# Fitting a nanobody to a mixed surface on a (2Fe-2S)-binding protein

A surface that mixes nonpolar side chains with acidic groups and exposed backbone poses a double problem: a binder must cover the hydrocarbon while leaving the polar atoms with partners, either its own or water. The site examined here, on a (2Fe-2S)-binding protein from Pseudomonadota, was of this kind.

Target sequence: MPDIRFIHPDGREDGFEAPDGVSLMQAATGFGVDGIIAECGGSAICATCHVYVEPRWVDRLPPPDDNEQALLDNTAAERRPTSRLSCQIRLGPELQGLTVHVPERQT

Starting nanobody: EVQLVESGGGLVQPGRSLTLSCAASGSTFDIYAMGWYRQAPGKQRELVAAILLEFTRYADSVKGRFTISRDNAKNSIYLQMNSLRPEDTALYYCARTDYSYGIYLYWGQGTQVTVSS

Predicted complex (target, then binder):
């Protein structure tokens, strides 16, 4: 059960312990993190759960599949090399201390 | 159809306690979040406490005073509110996320909590 941290554009932080096996998006929205809309509810047909993964974590995640990559080209905020859709990140003990940044906008 | 029914609100003096209850009707409890939100007059609705599986999160303003719990057999969540303050006065809503996803789609009608001398 990893400790997860979200860093907002204004510097505010949301940190909490989350269960293994849920997506990062599910933990964020379930625990009230602002700025992650998840308009499609994690069905991988929209890009409103966009986050920037801190660089030290990028290589610890499975790479985005072709569908995620296509959606990342359509995020409201700038796509960066660290961009992921949070619905595609499944939490586990290997992600203890995972830190991501919330983009300024999702629409 | 999922229905959420809150109870337990009321008028209490500062420093006292209340327990809110929320019963969900219909479907089997699955792994999704439930929570308590509150809205004071003229303010935005804010998260008070949430539970996802066995994990909880609290607003900073209520940590140490409020406790959320879940009874899967009764399809219910509870909010134990201790050491109540006038600033806790609000309409308290029970909410649940959708079946497979993390967005709150199901909301109760709310139960009023008023903390006043």
């Amino acid at each position: 059960m990893p400790d997860i941290r979200f860093i907002h554009p204004d510097g505010r932080e949301d940190g909490f312990e989350a269960p293994d096996g849920v997506s990062l998006m599910q933990a964020a929205t379930g625990f009230g993190v602002d700025g992650i809309i998840a308009e499609c509810g994690g069905s991988a047909i929209c890009a409103t759960c966009h986050v920037y993964v801190e660089p030290r974590w990028v290589d610890r995640l499975p790479p985005p599949d072709d569908n995620e990559q296509a959606l990342l080209d359509n995020t409201a905020a700038e796509r960066r090399p660290t961009s992921r859709l949070s619905c595609q990140i499944r939490l586990g003990p290997e992600l203890q201390g995972l830190t991501v940044h919330v983009p300024e906008r999702q629409t | 159809e999922v229905q959420l029914v809150e109870s337990g609100g009321g008028l209490v003096q500062p420093g006292r306690s209340l327990t809110l209850s929320c019963a969900a009707s219909g479907s089997t409890f699955d792994i999704y979040a439930m929570g308590w939100y509150r809205q004071a007059p003229g303010k935005q609705r804010e998260l008070v406490a949430a539970i996802l599986l066995e994990f909880t999160r609290y607003a900073d303003s209520v940590k140490g005073r409020f406790t959320i719990s879940r009874d899967n057999a009764k399809n219910s969540i509870y909010l134990q509110m201790n050491s109540l303050r006038p600033e806790d006065t609000a309409l308290y809503y029970c909410a649940r996320t959708d079946y497979s996803y993390g967005i709150y789609l199901y909301w109760g009608q709310g139960t009023q909590v008023t903390v006043s001398s």

None of these nanobodies was made or assayed, and all structures and binding effects were computed. Numbering runs sequentially along each chain and follows no antibody scheme.

In the starting model, binder residues L47, A50, L52 and R57 surrounded target F31, while binder L52, L53 and F55 lay against target P19. The CDR3 loop reached target T29, G30 and G41. This design was the first running best, and a script chose the substitutions for each mutant.

## A50S and Y101S

According to the structural model, A to S at position 50 with Y to S at position 101 greatly decreased binding. Binder A50 had rested on target F31, and binder Y101 on target G41. The mutant could not be placed reliably, so a loss of nonpolar packing was only a plausible explanation.

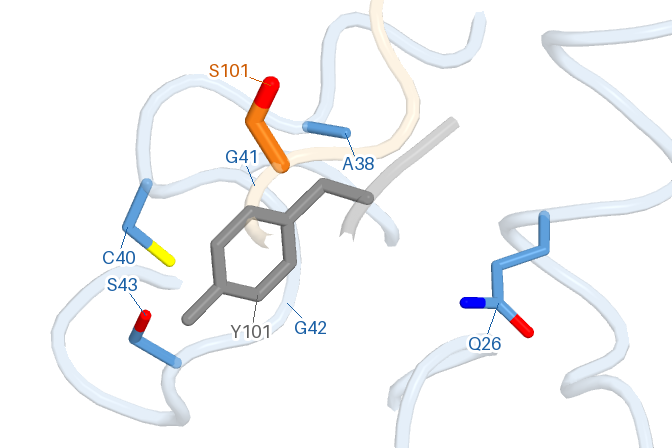
Y101S overlaid on the earlier pose, with the old side chain gray, the new one orange and target residues, including C40, G41 and G42, blue. These views use one predicted model apiece and draw its polar contacts as dashes; the text counts only contacts that most of the models share.

## L52Q and Y101N

With L to Q at position 52 and Y to N at position 101, binding was expected to fall far below that of the running best. No dependable pose emerged. Binder L52 had bridged target P19 and F31, where an amide would probably be costly to bury, but the tyrosine that lay on target G41 was lost as well.

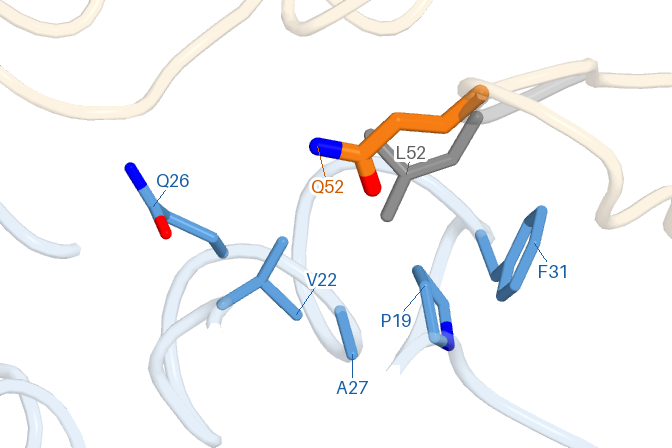
L52Q overlaid on the earlier pose, near target P19, V22 and F31.

## A33Y, I51L and G102W

The binder was altered by A to Y at position 33, I to L at position 51 and G to W at position 102, and its predicted grip loosened sharply. Binder A33 had sat against target G30, binder I51 had grazed target F31, and the backbone of binder G102 had hydrogen-bonded to target T29. The new rings may have prevented so close an approach, although the mutant's placement was uncertain.

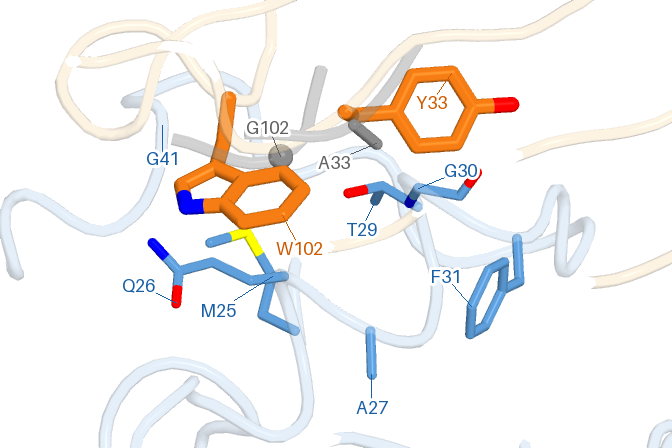
G102W and A33Y overlaid on the earlier pose, near target T29, G30 and G41.

## F55L and I103L

For F to L at position 55 with I to L at position 103, predicted affinity rose steeply, and this mutant became the running best. Binder L55 kept the ring's contacts with target M1, E17 and P19 and added A18. Binder L103 settled against target T29, which isoleucine had only brushed.

Elsewhere, binder E54 reached target M1, and binder Y99 met target M25 and hydrogen-bonded to the backbone of target Q26, while binder G102 lost its hydrogen bond. These shifts suggested that both loops had reseated, and neither substitution could be credited alone.

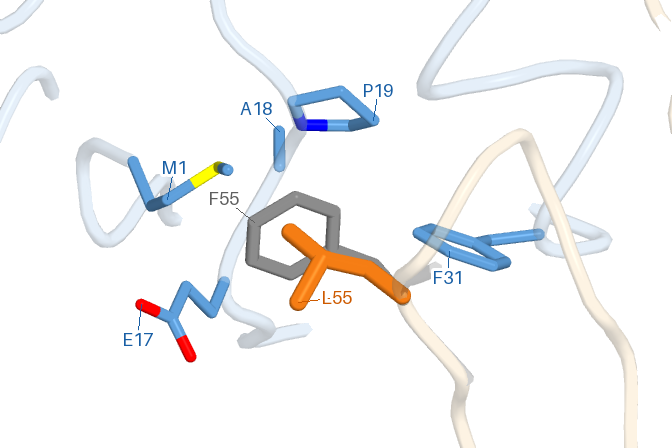
F55L beside target M1, E17, A18 and P19.

## L53I, L55I and Y101G

The predicted consequence of L to I at positions 53 and 55, with Y to G at position 101, was weakened binding. Both isoleucines kept the leucines' contacts, binder I55 added target F31, and the binder backbone at 101 and 102 hydrogen-bonded to target T29. However, binder Y99 lost its hold on target M25, Q26 and T29, which may have outweighed the gains.

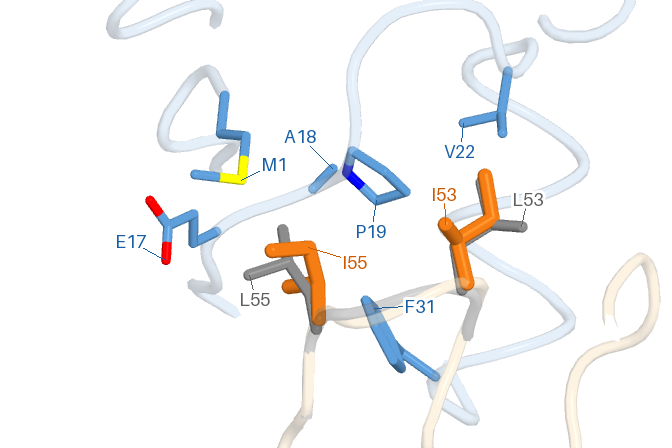
L55I and L53I beside target E17, P19 and F31.

## A50F, L52V and G102K

In silico, the mutant with A to F at position 50, L to V at position 52 and G to K at position 102 bound far less well than the running best. It had no well-defined pose. Alanine at 50 had already reached target F31, so phenylalanine may have overfilled that space, while the shorter valine may have failed to span target P19 and F31.

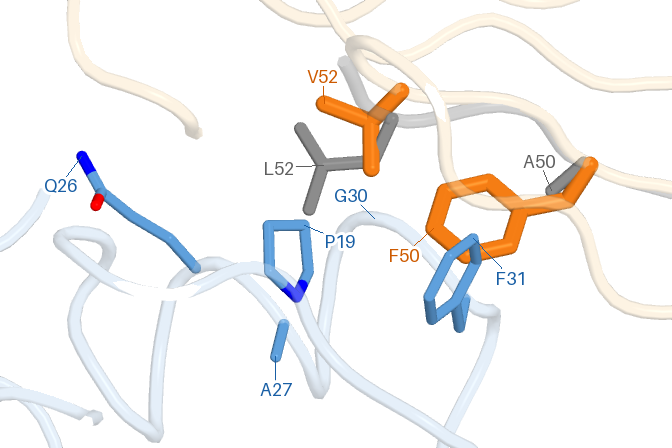
L52V and A50F overlaid on the earlier pose, near target P19, G30 and F31.

## L52F and L103I

According to the model, L to F at position 52 with L to I at position 103 decreased binding substantially. Binder L52 had touched target P19 and F31, and binder L103 target T29. Both replacements were nonpolar, which suggested a problem of shape, but no trustworthy contacts were available to locate it.

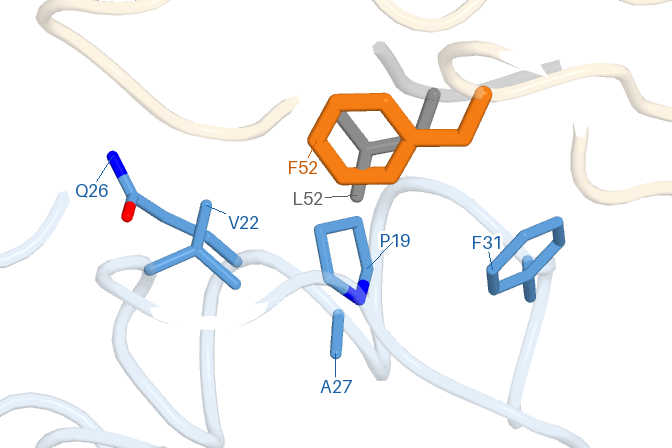
L52F beside target P19, V22 and F31.

## L52F and L55I

Once L to F at position 52 was paired with L to I at position 55, binding was expected to drop far below that of the running best. The two leucines had shared target P19. A ring beside a branched isoleucine might have crowded that patch, though the model settled on no clear arrangement.

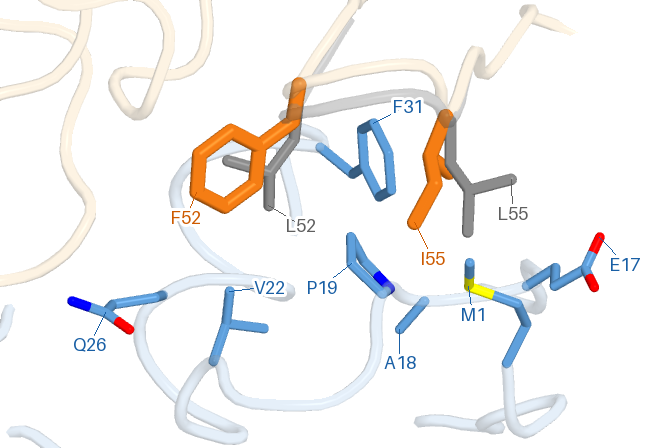
L52F and L55I overlaid on the earlier pose, near target A18, P19 and F31.

## L53A and Y99T

The binder received L to A at position 53 and Y to T at position 99, and its modelled grip loosened. Binder A53 still touched target P19. Threonine, however, replaced none of the tyrosine's packing on target M25 and Q26 or its hydrogen bonds to Q26 and T29, and binder L103 slipped off target T29. The shorter reach at 99 was the likelier cause.

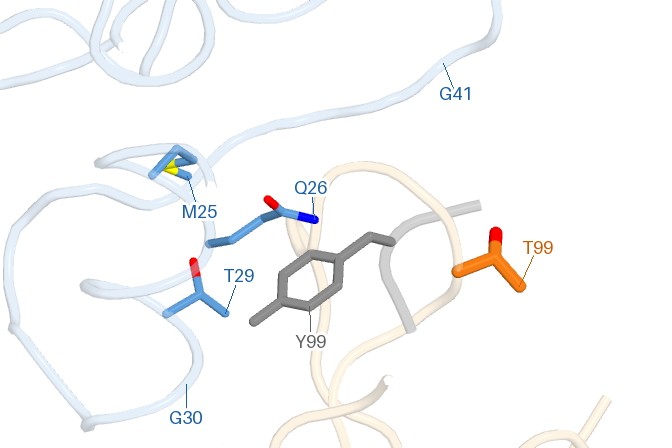
Y99T beside target M25, Q26 and T29.

## A50S and L55S

For A to S at position 50 with L to S at position 55, predicted affinity fell steeply. The original side chains had covered target F31 and the patch around target P19, respectively. Hydroxyl groups there would presumably pay a penalty for leaving water, but the mutant gave no reliable pose in which to check this.

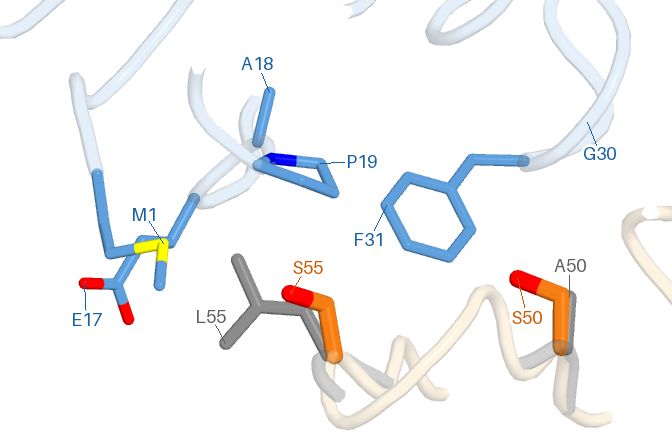
L55S and A50S overlaid on the earlier pose, near target P19, G30 and F31.

## L53S and L103N

The computed consequence of L to S at position 53 and L to N at position 103 was much weaker binding. These leucines had lain against target P19 and T29, respectively. The new contacts were uncertain, although smaller polar groups would probably have covered those surfaces less well.

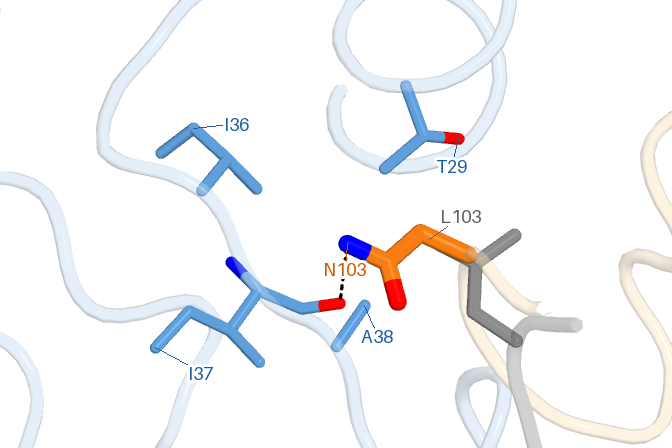
L103N beside target T29, I37 and A38.

## A33Q and G102E

In silico, A to Q at position 33 with G to E at position 102 brought a large decline in affinity. Binder A33 had fitted against target G30, and binder G102 had skimmed target E39, C40 and G41. With no convincing pose, crowding at 33 and repulsion between the glutamates remained conjectures.

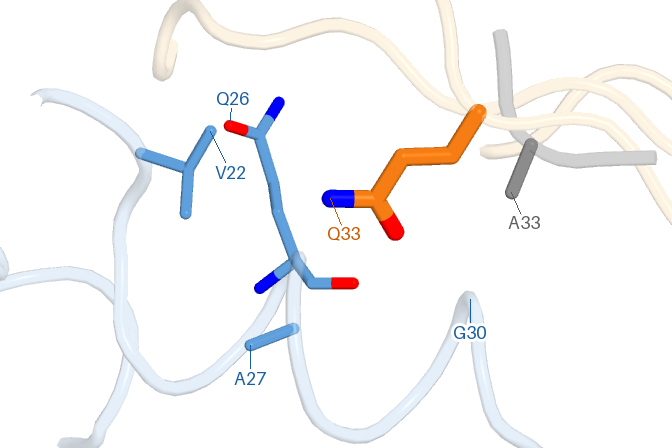
A33Q beside target Q26, A27 and G30.

## L53V, Y99T and L103H

According to the model, L to V at position 53, Y to T at position 99 and L to H at position 103 greatly decreased binding. Binder V53 stayed on target P19, but binder T99 made no lasting contact and binder H103 only grazed target T29, I37 and A38. New contacts from binder L47 and Y101 apparently could not compensate for the losses at 99 and 103.

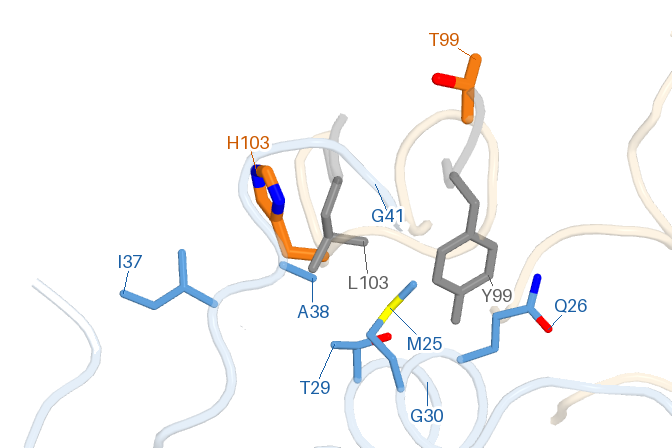
Y99T and L103H beside target M25, Q26, T29 and A38.

## R57K and G102H

With R to K at position 57 and G to H at position 102, binding was expected to decrease sharply. Binder R57 had formed a salt bridge with target D14, lain along target F16 and hydrogen-bonded to the backbone of target F31. Lysine kept the charge but lacked the flat guanidinium group and its spread of donors. The pose was unresolved, and the added bulk at 102 could equally have been responsible.

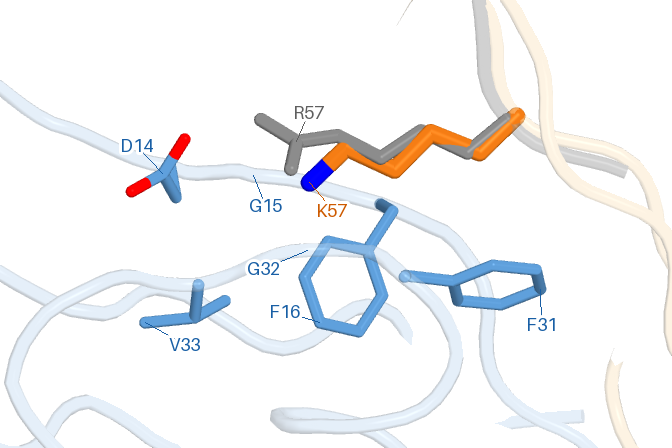
R57K overlaid on the earlier pose, near target D14, F16 and F31.

## L52F and L55A

The binder was altered by L to F at position 52 and L to A at position 55. Its predicted grip tightened, and this mutant became the running best. Binder F52 retained target P19 and F31 and extended to V22, Q26 and A27. Binder A55 gave up target M1 and E17, kept A18 and P19, and gained F31.

The same phenylalanine had fared badly in mutants with leucine or isoleucine at 55. The contrast suggested that the positions were coupled, with a small neighbor allowing the ring to seat.

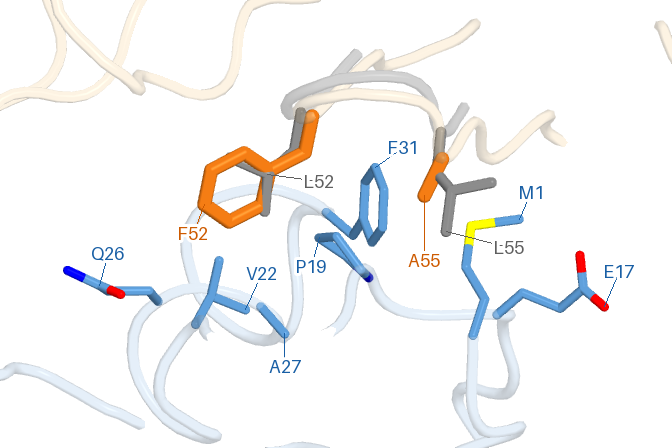
L55A and L52F beside target P19, V22, Q26, A27 and F31.

## L103I, Y104R and L105E

For L to I at position 103, Y to R at position 104 and L to E at position 105, predicted affinity rose, and all three were carried forward. Binder L103 had touched target T29 and A38, with a backbone hydrogen bond to the latter, whereas I103 lay against target M25 and A38. Binder Y99 left target M25 and gained a hydrogen bond to the backbone of target G30. Positions 104 and 105 had no persistent contact before or after, so the interface did not clearly explain the gain.

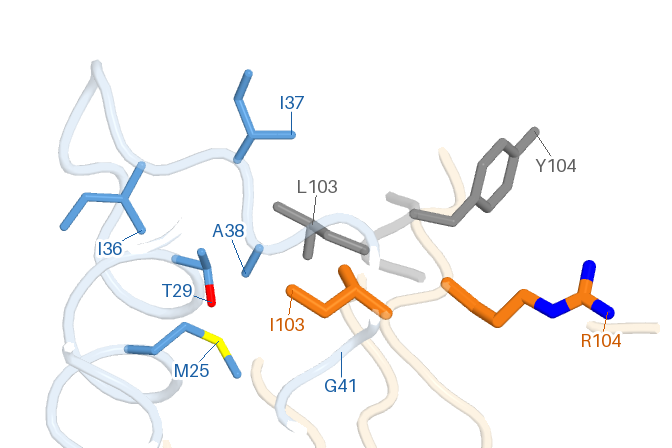
L103I and Y104R with target M25, T29 and A38.

## E54L and A55F

The predicted consequence of E to L at position 54 and A to F at position 55 was greatly weakened binding. Binder L54 lost the glutamate's contacts with target M1 and P19. Binder F55 reached target M1 and E17, but binder F52 came away from target P19 and A27, as though the rings competed for room. Binder I103 also lost target M25.

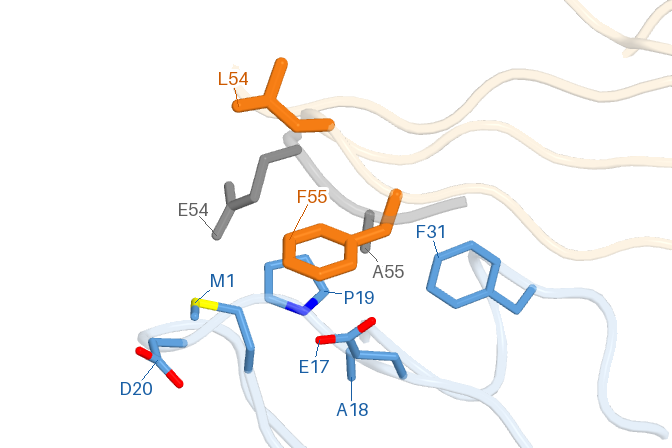
A55F and E54L beside target M1, E17, P19 and F31.

## A55N and T56Y

In silico, A to N at position 55 with T to Y at position 56 left affinity far below that of the running best. Binder A55 had nestled among target A18, P19 and F31, while binder T56 had scarcely met the target. A larger, polar amide probably suited that nonpolar spot poorly, but without a credible pose the tyrosine could not be excluded as the cause.

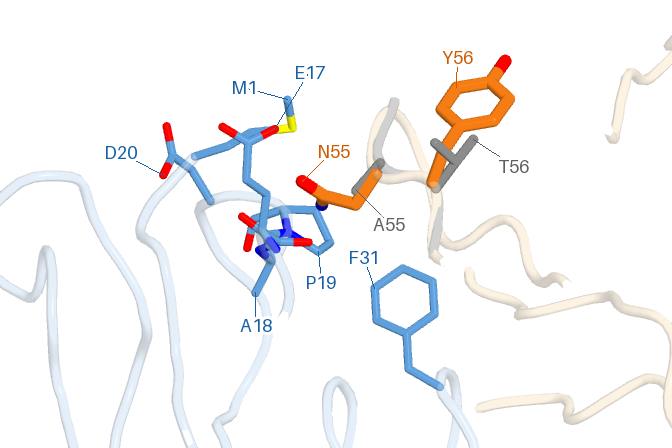
A55N and T56Y overlaid on the earlier pose, near target E17, A18, P19 and F31.

## F52L, R57Q and G102L

According to the model, F to L at position 52, R to Q at position 57 and G to L at position 102 decreased binding by a wide margin. Binder L52 fell short of target Q26 and A27. Binder Q57 still touched target F16 and F31 and hydrogen-bonded to the backbone of target G15, but the salt bridge was gone. Gains elsewhere, including binder L102 against target C40, apparently did not offset these losses.

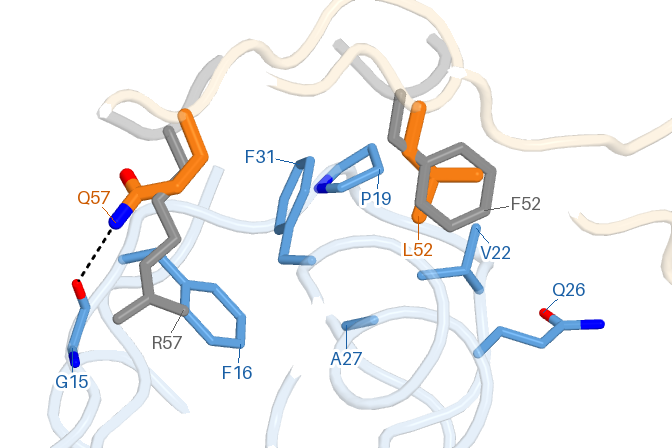
F52L and R57Q beside target G15, F16, P19 and F31.

## The overall best design

The best design was the mutant that added I103, R104 and E105 to the binder carrying F52 and A55, and it was predicted to bind far better than the start. It differed from the start at positions 52, 55, 104 and 105, position 103 having returned to isoleucine. Its interface was modelled with confidence.

Final sequence: EVQLVESGGGLVQPGRSLTLSCAASGSTFDIYAMGWYRQAPGKQRELVAAIFLEATRYADSVKGRFTISRDNAKNSIYLQMNSLRPEDTALYYCARTDYSYGIREYWGQGTQVTVSS

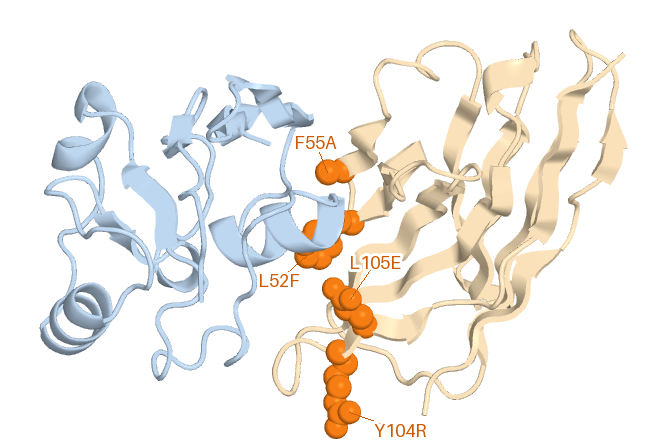
The whole final complex, with the target pale blue, the binder pale orange and side chains that differ from the start as orange spheres.

## What the target asked of a binder

The predictions favored a close nonpolar fit around target P19 and F31, supplied by an aromatic ring at binder position 52, a small alanine at 55, and the neighboring A50 and L53. Polar groups served where they had defined partners. Arginine at 57 paired with target D14 and the backbone of target F31, and tyrosine at 99 hydrogen-bonded along the target helix at Q26, T29 and G30. Alanine at 33 and an aliphatic residue at 103, leucine or isoleucine depending on context, completed the fit.

The predictions disfavored mutants with bulk at both 52 and 55, polar side chains at 50, 52, 55 or 103, larger residues at 33 or 102, or replacements for binder R57 or Y99. Because every mutant combined substitutions, these preferences were inferences, the best supported being that a large side chain at 52 needed a small nonpolar neighbor at 55.